# Nanobody variants against a MIP18 family-like protein

The target was a MIP18 family-like domain-containing protein from Spirochaetia.

Target sequence: MSSLENSIDAKLRTILDPEVGLNIVDLGLVNRVSVKEGDIYIEMTLTSPGCPVGPLILEEVESTLKAEWPEYEVILSLVFDPPWSPERISQEGRKALQL

Starting nanobody, numbered sequentially along the chain: QVQLVETGGGLVQPGGSLKLSCAASGSISDIMWVGWYRQAPGKQRELVATMFEDGSTYSEDSVKGRFTISRDNAKNTVYLQMNSLKPEDTAVYYCNAAVNEEVLRMYWGQGTQVTVSS

The predicted pose of the binder on its target:
Amino acid sequence: MSSLENSIDAKLRTILDPEVGLNIVDLGLVNRVSVKEGDIYIEMTLTSPGCPVGPLILEEVESTLKAEWPEYEVILSLVFDPPWSPERISQEGRKALQL
Amino acid sequence: QVQLVETGGGLVQPGGSLKLSCAASGSISDIMWVGWYRQAPGKQRELVATMFEDGSTYSEDSVKGRFTISRDNAKNTVYLQMNSLKPEDTAVYYCNAAVNEEVLRMYWGQGTQVTVSS
């Protein structure tokens, strides 16, 4: 990952899923971060398509990244195939949740 | 493309009611969710209520039982019925809609002011 992509990843780690209390990166909601020609691309999922806090999380991702990198367009792709599963929780996330 | 226009805001006394309307241009059948956010001066914007494509709804705990989201597909309009209003409900209320095709696109209205004052 580029230096900018590392910075975006770090910023995404400040965003929590309020139902779980874990940041969205460690929860396994972020599939890909890339930057191309002045655009930031984030491919994401949710724990389910009907996640009640999904709109809150996605809005916070967009607004947080736009605030930090206002010269970039933030482009979100929301995908559910394959579906999220607990295996996607990172080692740090499992430690934080005491699993 | 979706354009959203909110109406129905105003000044109301504590315990009163208001009904906000959000008129959408374009087809709302493509909308993954539609909902209401609010932002008080100096505070972060917060989610109030959401209606998903399948008609299911979510409401923030602080408004649950007092606010009801509904829609009229024939009028392409989403409503927020606000009852038992409190001073802490004072904010600019924004309509929000999301369309998920190739990418997620989120649209916002310009907002309508709700003021609850004794």
């Amino acid at each position: 990952m580029s230096s900018l992509e590392n910075s975006i990843d770090a910023k995404l780690r400040t965003i929590l899923d309020p139902e779980v209390g874990l940041n969205i990166v460690d929860l396994g909601l972020v599939n890909r971060v890339s930057v191309k020609e002045g655009d930031i691309y984030i491919e994401m999922t949710l724990t389910s398509p009907g996640c009640p806090v999904g709109p809150l999380i996605l809005e916070e991702v967009e607004s947080t990244l736009k605030a930090e990198w206002p010269e970039y367009e933030v482009i979100l792709s929301l995908v559910f195939d394959p579906p999220w599963s607990p295996e996607r929780i990172s080692q740090e996330g499992r430690k934080a949740l005491q699993l | 493309q979706v354009q959203l226009v909110e109406t129905g805001g105003g000044l109301v006394q504590p315990g009163g009611s208001l009904k906000l309307s959000c008129a959408a241009s374009g087809s709302i059948s493509d909308i993954m969710w539609v909902g209401w956010y609010r932002q008080a001066p100096g505070k972060q914007r917060e989610l109030v209520a959401t209606m998903f494509e399948d008609g299911s709804t979510y409401s923030e705990d602080s408004v649950k039982g007092r606010f009801t989201i509904s829609r009229d597909n024939a009028k392409n309009t989403v409503y927020l019925q606000m009852n038992s209003l409190k001073p802490e409900d004072t904010a600019v209320y924004y309509c929000n809609a999301a369309v998920n095709e190739e990418v997620l696109r989120m649209y916002w209205g310009q907002g309508t002011q709700v003021t609850v004052s004794s």

All structures and effects described here were predicted by computation and assessed at the interface, not measured.

## Met32→Ile + Asn100→Asp

In the starting binder, the initial reference, Met32 of CDR1 rested on target Leu78 and Phe80, and Asn100 of CDR3 hydrogen-bonded to the Leu78 backbone. With both replacements present, predicted binding appeared greatly diminished.

No reliable complex emerged. Aspartate cannot donate a hydrogen bond as an amide can, and isoleucine branches close to the backbone, so either might have disturbed this patch.

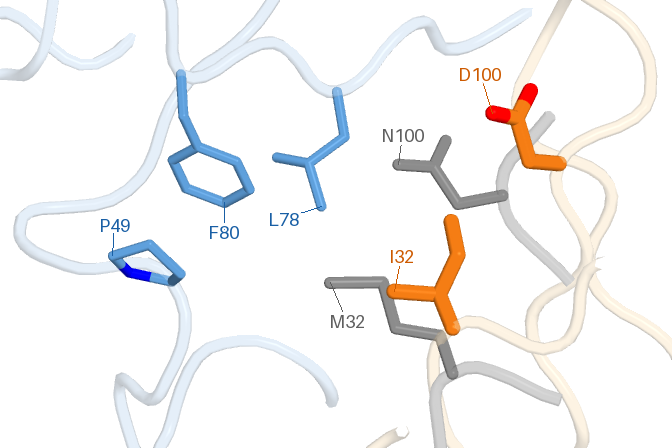
Met32→Ile + Asn100→Asp near target Pro49, Leu78 and Phe80, with old side chains gray, new ones orange and target residues blue. The close-ups each come from a single predicted structure, whose polar contacts are dashed; the discussion ignores those that don't recur across predictions.

## Met32→Tyr + Ser56→Thr

This variant changed Met32, beside target Leu78 and Phe80, and CDR2 Ser56, which had no consistent contact. The pair was predicted to make the binder more potent, and it became the reference.

Tyr32 kept both contacts, lay against target Pro49 and hydrogen-bonded to its backbone, while Thr56 stayed free. A ring tipped with a hydroxyl plausibly suited this mix of nonpolar side chains and exposed backbone, although neither replacement was tried alone.

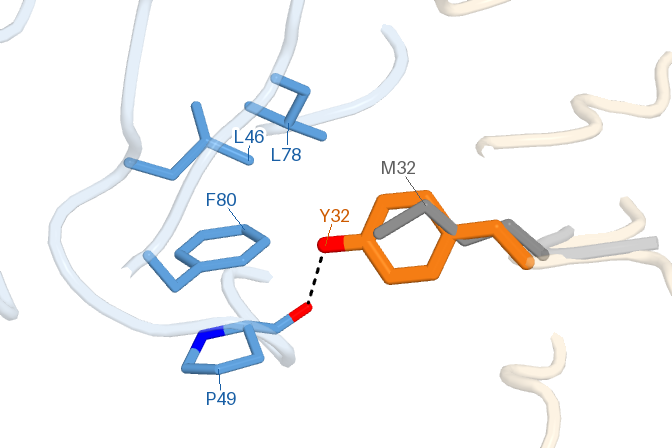
Met32→Tyr among target Leu46, Pro49, Leu78 and Phe80.

## Asn100→Ser + Glu102→Arg

In CDR3, Asn100 touched target Leu78 and bonded to its backbone, while Glu102 only grazed target Ser77. Versus the reference, the variant was predicted to bind far worse.

The model found no dependable pose. Serine may have been too short to reach the backbone, but the charge reversal at 102 could also have contributed.

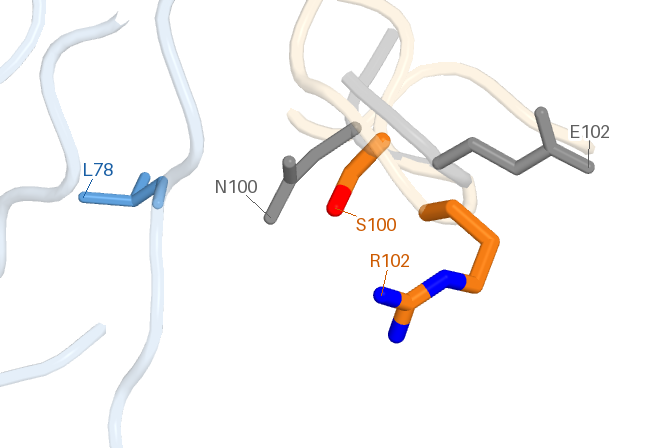
Asn100→Ser + Glu102→Arg near target Leu78.

## Asn100→Gln + Leu104→Arg

Asn100 held the target's Leu78 backbone. Leu104, also in CDR3, contacted target Leu58 and Leu76 and paired backbone to backbone with Leu76. Under these replacements, modelled binding was much worse.

The binder's placement was uncertain. Arginine would have brought charge between two leucines, and glutamine's extra carbon may have misplaced the amide.

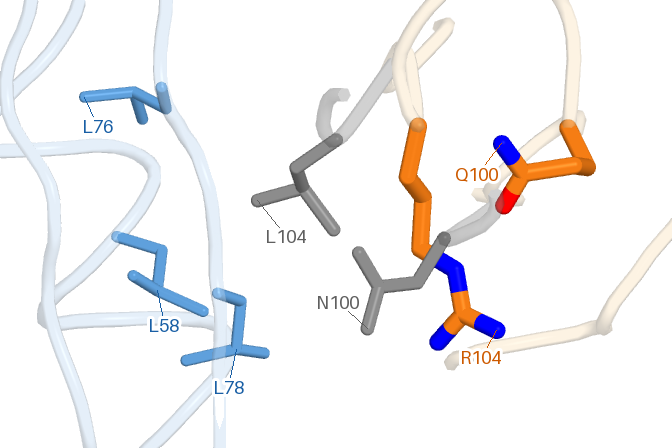
Leu104→Arg + Asn100→Gln, laid onto the earlier design's pose, near target Leu58, Leu76 and Leu78.

## Tyr32→Ile + Val103→Leu

Tyr32 spanned target Pro49, Leu78 and Phe80, and CDR3 Val103 leaned on target Ile75. With the two replacements, computed binding appeared sharply reduced.

No credible pose was obtained. Isoleucine could not supply tyrosine's hydrogen bond, and it had now appeared at 32 in two variants lacking a pose, which cast suspicion on it without clearing Leu103.

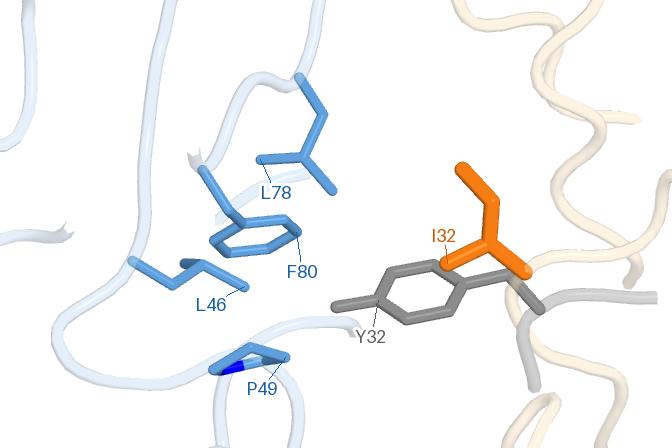
Tyr32→Ile near target Leu46, Pro49, Leu78 and Phe80.

## Phe52→Leu + Val99→Arg

Phe52 of CDR2 lay over target Gly50 and Pro55, and Val99 of CDR3 had no regular partner. The pair was predicted to render the binder far more potent, and both replacements entered the reference.

Leu52 kept the same partners, and Arg99 made no lasting contact. Binder Thr56 reached target Pro52 and binder Tyr58 reached target Val53. Meanwhile, binder Tyr32 stopped packing on Pro49, and binder Tyr37 lost a hydrogen bond to the target's Pro55 backbone. The smaller leucine may have let CDR2 settle closer. Arginine might also have helped at a distance, since the target is acidic overall.

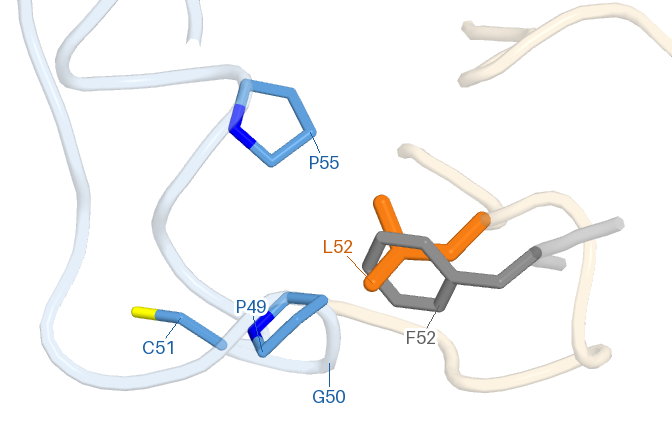
Phe52→Leu beside target Pro49, Gly50, Cys51 and Pro55.

## Thr50→Ser + Leu52→Pro

Both CDR2 residues touched target Pro55, and Leu52 also met Gly50. Compared with the reference, the variant was expected to bind much worse.

Ser50 hydrogen-bonded to the target's Pro52 backbone and the new proline retained Gly50, but neither reached Pro55. Binder Thr56 lost target Pro52, and binder Tyr37 lost target Glu59. The new bond apparently did not make up for the missing nonpolar cover.

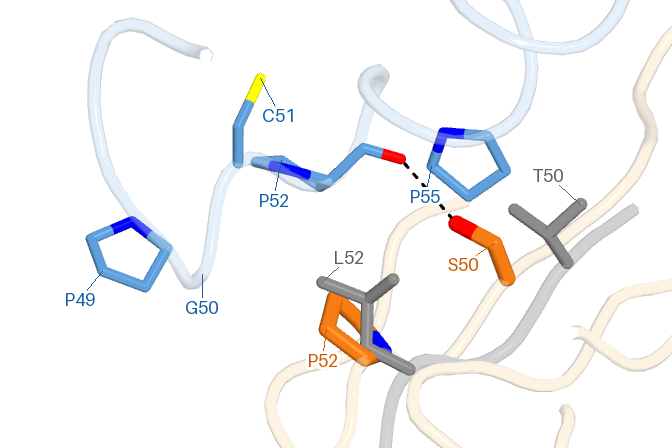
Leu52→Pro + Thr50→Ser beside target Pro49 to Pro52 and Pro55.

## Leu52→Pro + Asp54→Gly

Leu52 bridged target Gly50 and Pro55, while CDR2 Asp54 brushed Gly50. Under this pair, predicted binding was far worse.

The proline again reached only Gly50, Gly54 had no steady partner, and the same Thr56 and Tyr37 contacts disappeared. The repeated pattern implicated proline, whose short, rigid ring probably could not stand in for leucine.

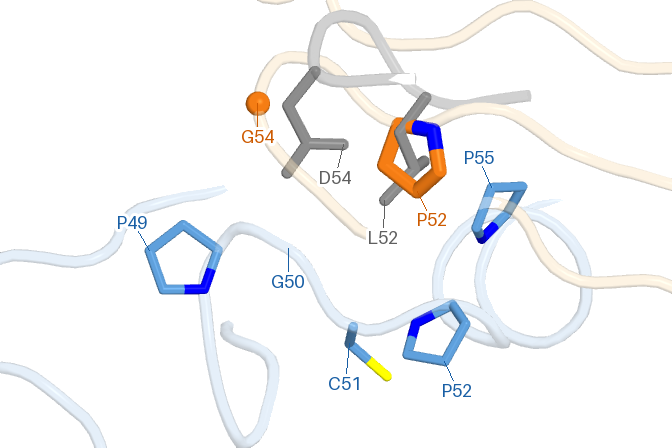
Leu52→Pro + Asp54→Gly beside target Pro49 to Pro52 and Pro55.

## Tyr32→Gln + Glu102→Pro

Tyr32 bonded to the target's Pro49 backbone and rested on Leu78, and Glu102 skimmed target Ser77. With these replacements, modelled binding appeared strongly diminished.

Gln32 made only glancing contacts, Pro102 made no steady ones, and the pose shifted. Binder Trp33 picked up target Leu46 and Leu78, but binder Leu47 and Thr50 lost target Leu56 and Pro55, respectively. Glutamine may have offered too little nonpolar surface, or proline may have distorted CDR3.

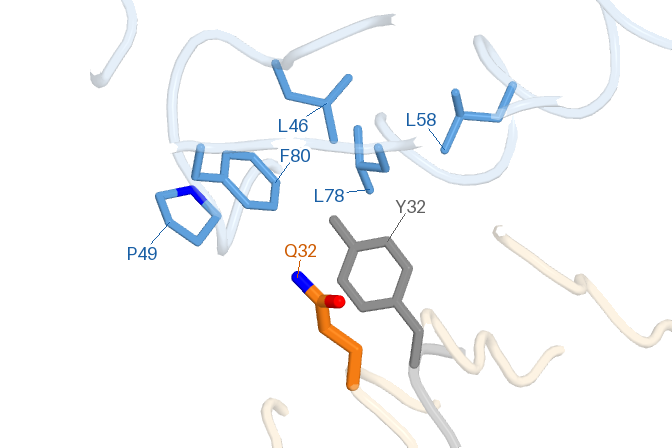
Tyr32→Gln among target Leu46, Pro49, Leu58, Leu78 and Phe80.

## Tyr32→Phe + Val103→Ile

These replacements removed the hydroxyl from Tyr32, which bonded to target Pro49, and enlarged Val103, next to target Ile75. They were predicted to leave the binder far less potent.

Phe32 lay on target Leu78 and Phe80 without the hydrogen bond, and Ile103 kept Ile75. Binder Glu102 gained a bond to target Ser77, but binder Thr50, Thr56 and Met106 each lost a contact. The hydroxyl may have helped position the binder, though the added bulk at 103 could not be excluded.

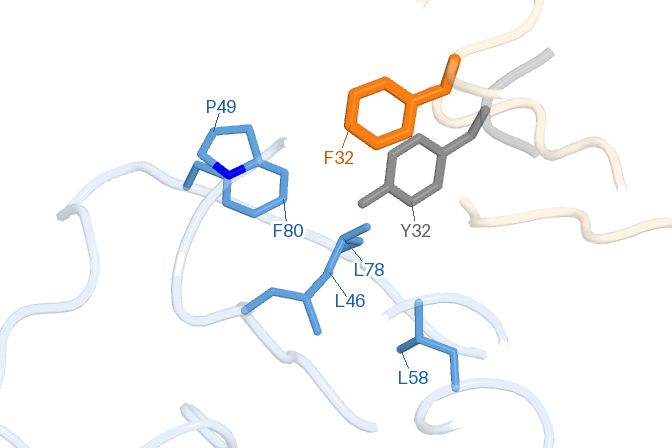
Tyr32→Phe among target Leu46, Pro49, Leu58, Leu78 and Phe80.

## Leu52→Tyr + Met106→Leu

Leu52 covered target Gly50 and Pro55, and CDR3 Met106 stretched along target Leu58, Glu59 and Glu62. Against the reference, the variant was computed to bind far worse.

Tyr52 added packing and a hydrogen bond at target Cys51, yet binder Thr56 lost target Pro52. Leu106 retained only Glu62. The ring may have propped CDR2 away, and leucine probably lacked methionine's reach along the helix.

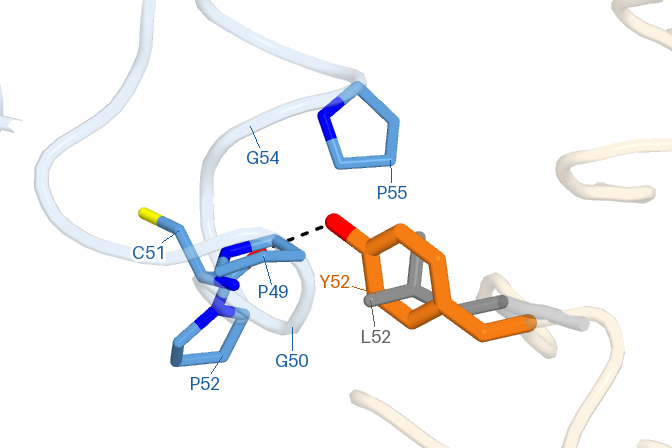
Leu52→Tyr beside target Pro49 to Pro52, Gly54 and Pro55.

## Tyr32→Ile + Trp33→Asn

In CDR1, Tyr32 engaged target Pro49 and Leu78, and Trp33 lay against target Pro55 and Leu58. Under the two replacements, predicted binding was much poorer.

No trustworthy pose resulted. Removing two adjacent rings likely stripped away much of this loop's nonpolar contact surface.

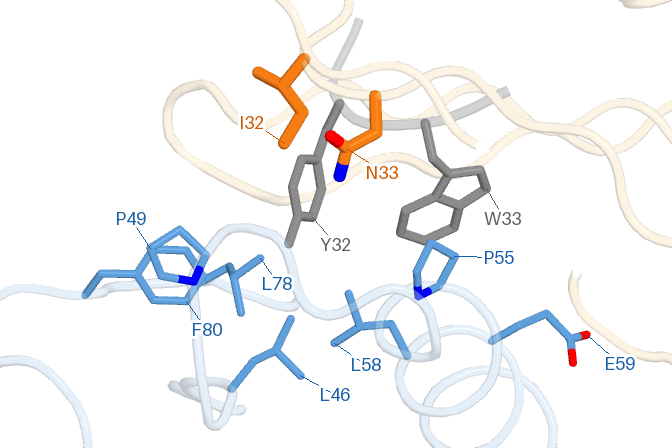
Tyr32→Ile + Trp33→Asn near target Pro49, Pro55, Leu58 and Leu78.

## Tyr32→Val + Leu104→Asn

Tyr32 contacted target Pro49 and Leu78, while Leu104 sat against target Leu58 and Leu76. With both replaced, computed binding appeared greatly weakened.

The complex could not be modelled with confidence. Valine shares isoleucine's branching and lack of a hydroxyl, and polar asparagine seemed a poor partner for two leucines.

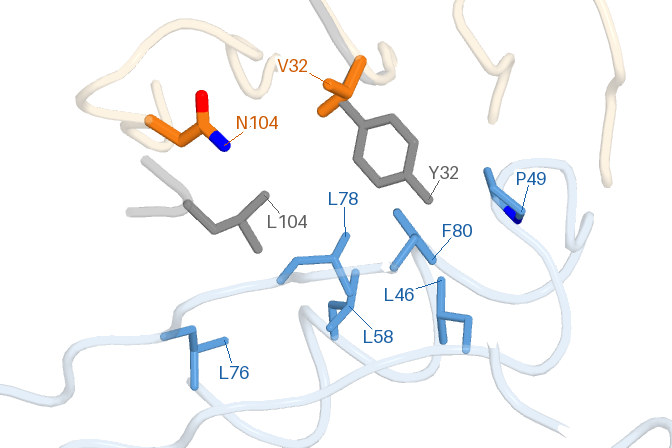
Leu104→Asn + Tyr32→Val, laid onto the earlier design's pose, near target Pro49, Leu58, Leu76 and Leu78.

## Trp33→Tyr + Asn100→Met

Trp33 covered target Pro55 and Leu58, and Asn100 bonded to the target's Leu78 backbone. The pair was predicted to render the binder much less potent.

Tyr33 reached only Pro55, Met100 touched Leu78 without a hydrogen bond, and binder Thr56 lost target Pro52. Both the smaller ring and the missing amide were plausible causes.

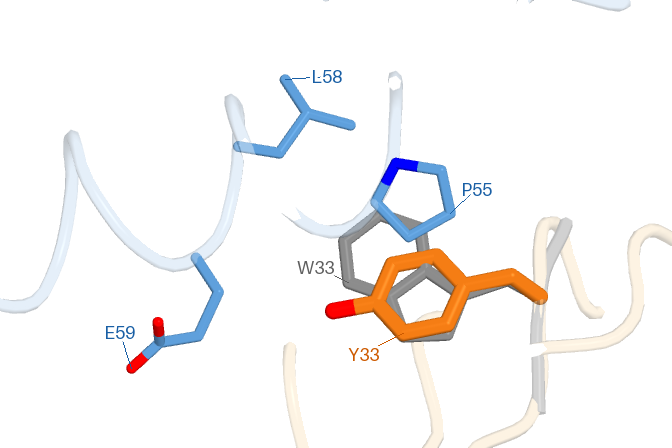
Trp33→Tyr near target Pro55, Leu58 and Glu59.

## Ile31→Phe + Val103→Thr

Ile31 of CDR1 had no persistent contact, and Val103 touched target Ile75. Versus the reference, this variant was predicted to bind better, and it was carried forward.

Phe31 stayed off the target and Thr103 kept Ile75, so the contacts did not explain the gain. Threonine preserves valine's size, unlike the leucine and isoleucine tried there, and its hydroxyl might suit a partly exposed site.

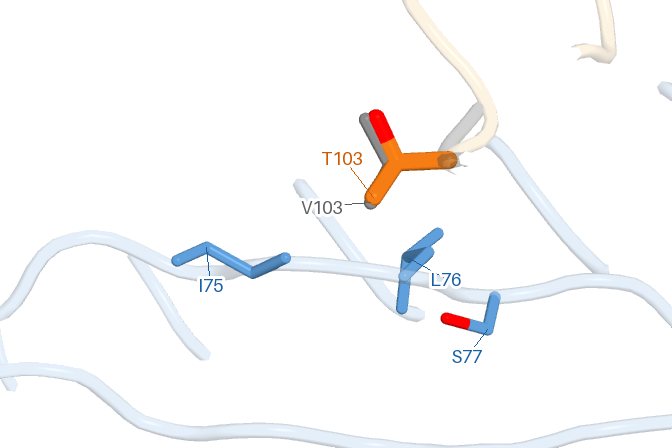
Val103→Thr beside target Ile75, Leu76 and Ser77.

## Asp54→Asn + Leu104→Phe

Asp54 lightly touched target Gly50, and Leu104 contacted target Leu58 and Leu76. Under these replacements, modelled binding was far worse.

Phe104 kept both partners and the backbone bond to Leu76, and added target Leu78. Asn54 had no steady contact, and binder Thr56 lost target Pro52. The ring may have been too bulky, or Asp54 may have supported the shape of CDR2.

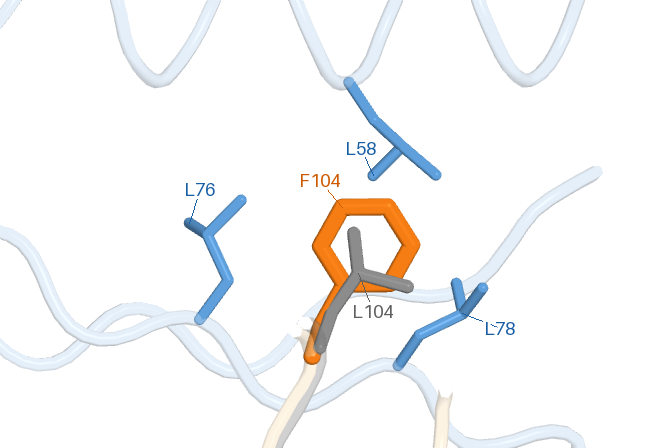
Leu104→Phe against target Leu58, Leu76 and Leu78.

## Leu52→Phe + Arg99→Asp

This variant restored phenylalanine where Leu52 met target Gly50 and Pro55, and reversed the charge of Arg99, which had no steady contact. In the presence of both, predicted binding appeared much diminished.

Phe52 touched only Pro55, and Asp99 remained free. Binder Tyr37, Thr50 and Thr56 lost target Glu59, Pro55 and Pro52, respectively. Crowding at 52 and repulsion from the acidic target both fitted the result, but could not be separated.

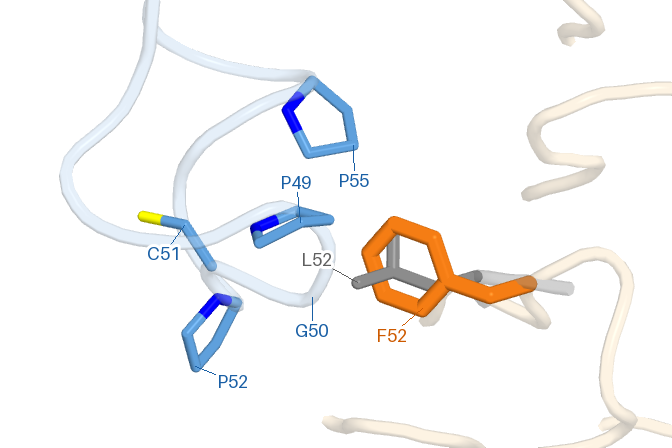
Leu52→Phe beside target Pro49 to Pro52 and Pro55.

## Overall best design

The best design carried Ile31→Phe + Met32→Tyr + Phe52→Leu + Ser56→Thr + Val99→Arg + Val103→Thr. It was predicted to bind far better than the starting nanobody, with a confidently modelled interface.

Final sequence: QVQLVETGGGLVQPGGSLKLSCAASGSISDFYWVGWYRQAPGKQRELVATMLEDGTTYSEDSVKGRFTISRDNAKNTVYLQMNSLKPEDTAVYYCNAARNEETLRMYWGQGTQVTVSS

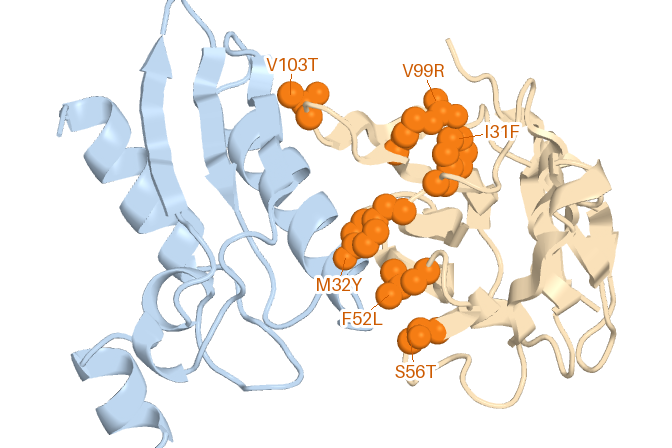
The whole final complex, with the target pale blue, the binder pale orange and side chains that differ from the start as orange spheres.

## What the target wants from a binder

Because replacements came in pairs, preferences at single positions remain inferences. Along the target's Ile75 to Leu78 strand, the predictions favored an asparagine at binder position 100 bonding to the Leu78 backbone, a leucine at 104 packing on Leu58 and Leu76, and a small threonine at 103. Tyrosine at 32 linked Leu78 to the Pro49 backbone.

On the target's Pro49 to Pro52 loop and the following helix, they favored a mid-sized aliphatic leucine at binder position 52, with Thr50 on Pro55 and Thr56 and Tyr58 on Pro52. Broad Trp33 and long Met106 covered the helix. The framework, never varied, contributed Leu47 on target Leu56, and Tyr37, Trp108 and an Arg45 salt bridge at target Glu59.

The predictions disfavored variants with isoleucine, valine, glutamine or phenylalanine at binder position 32, a smaller residue at 33, proline or an aromatic ring at 52, aspartate at 99, or any tested replacement at 100 or 104. Extra contacts at one position often accompanied poorer predicted binding when others, especially binder Thr56 on target Pro52, were lost.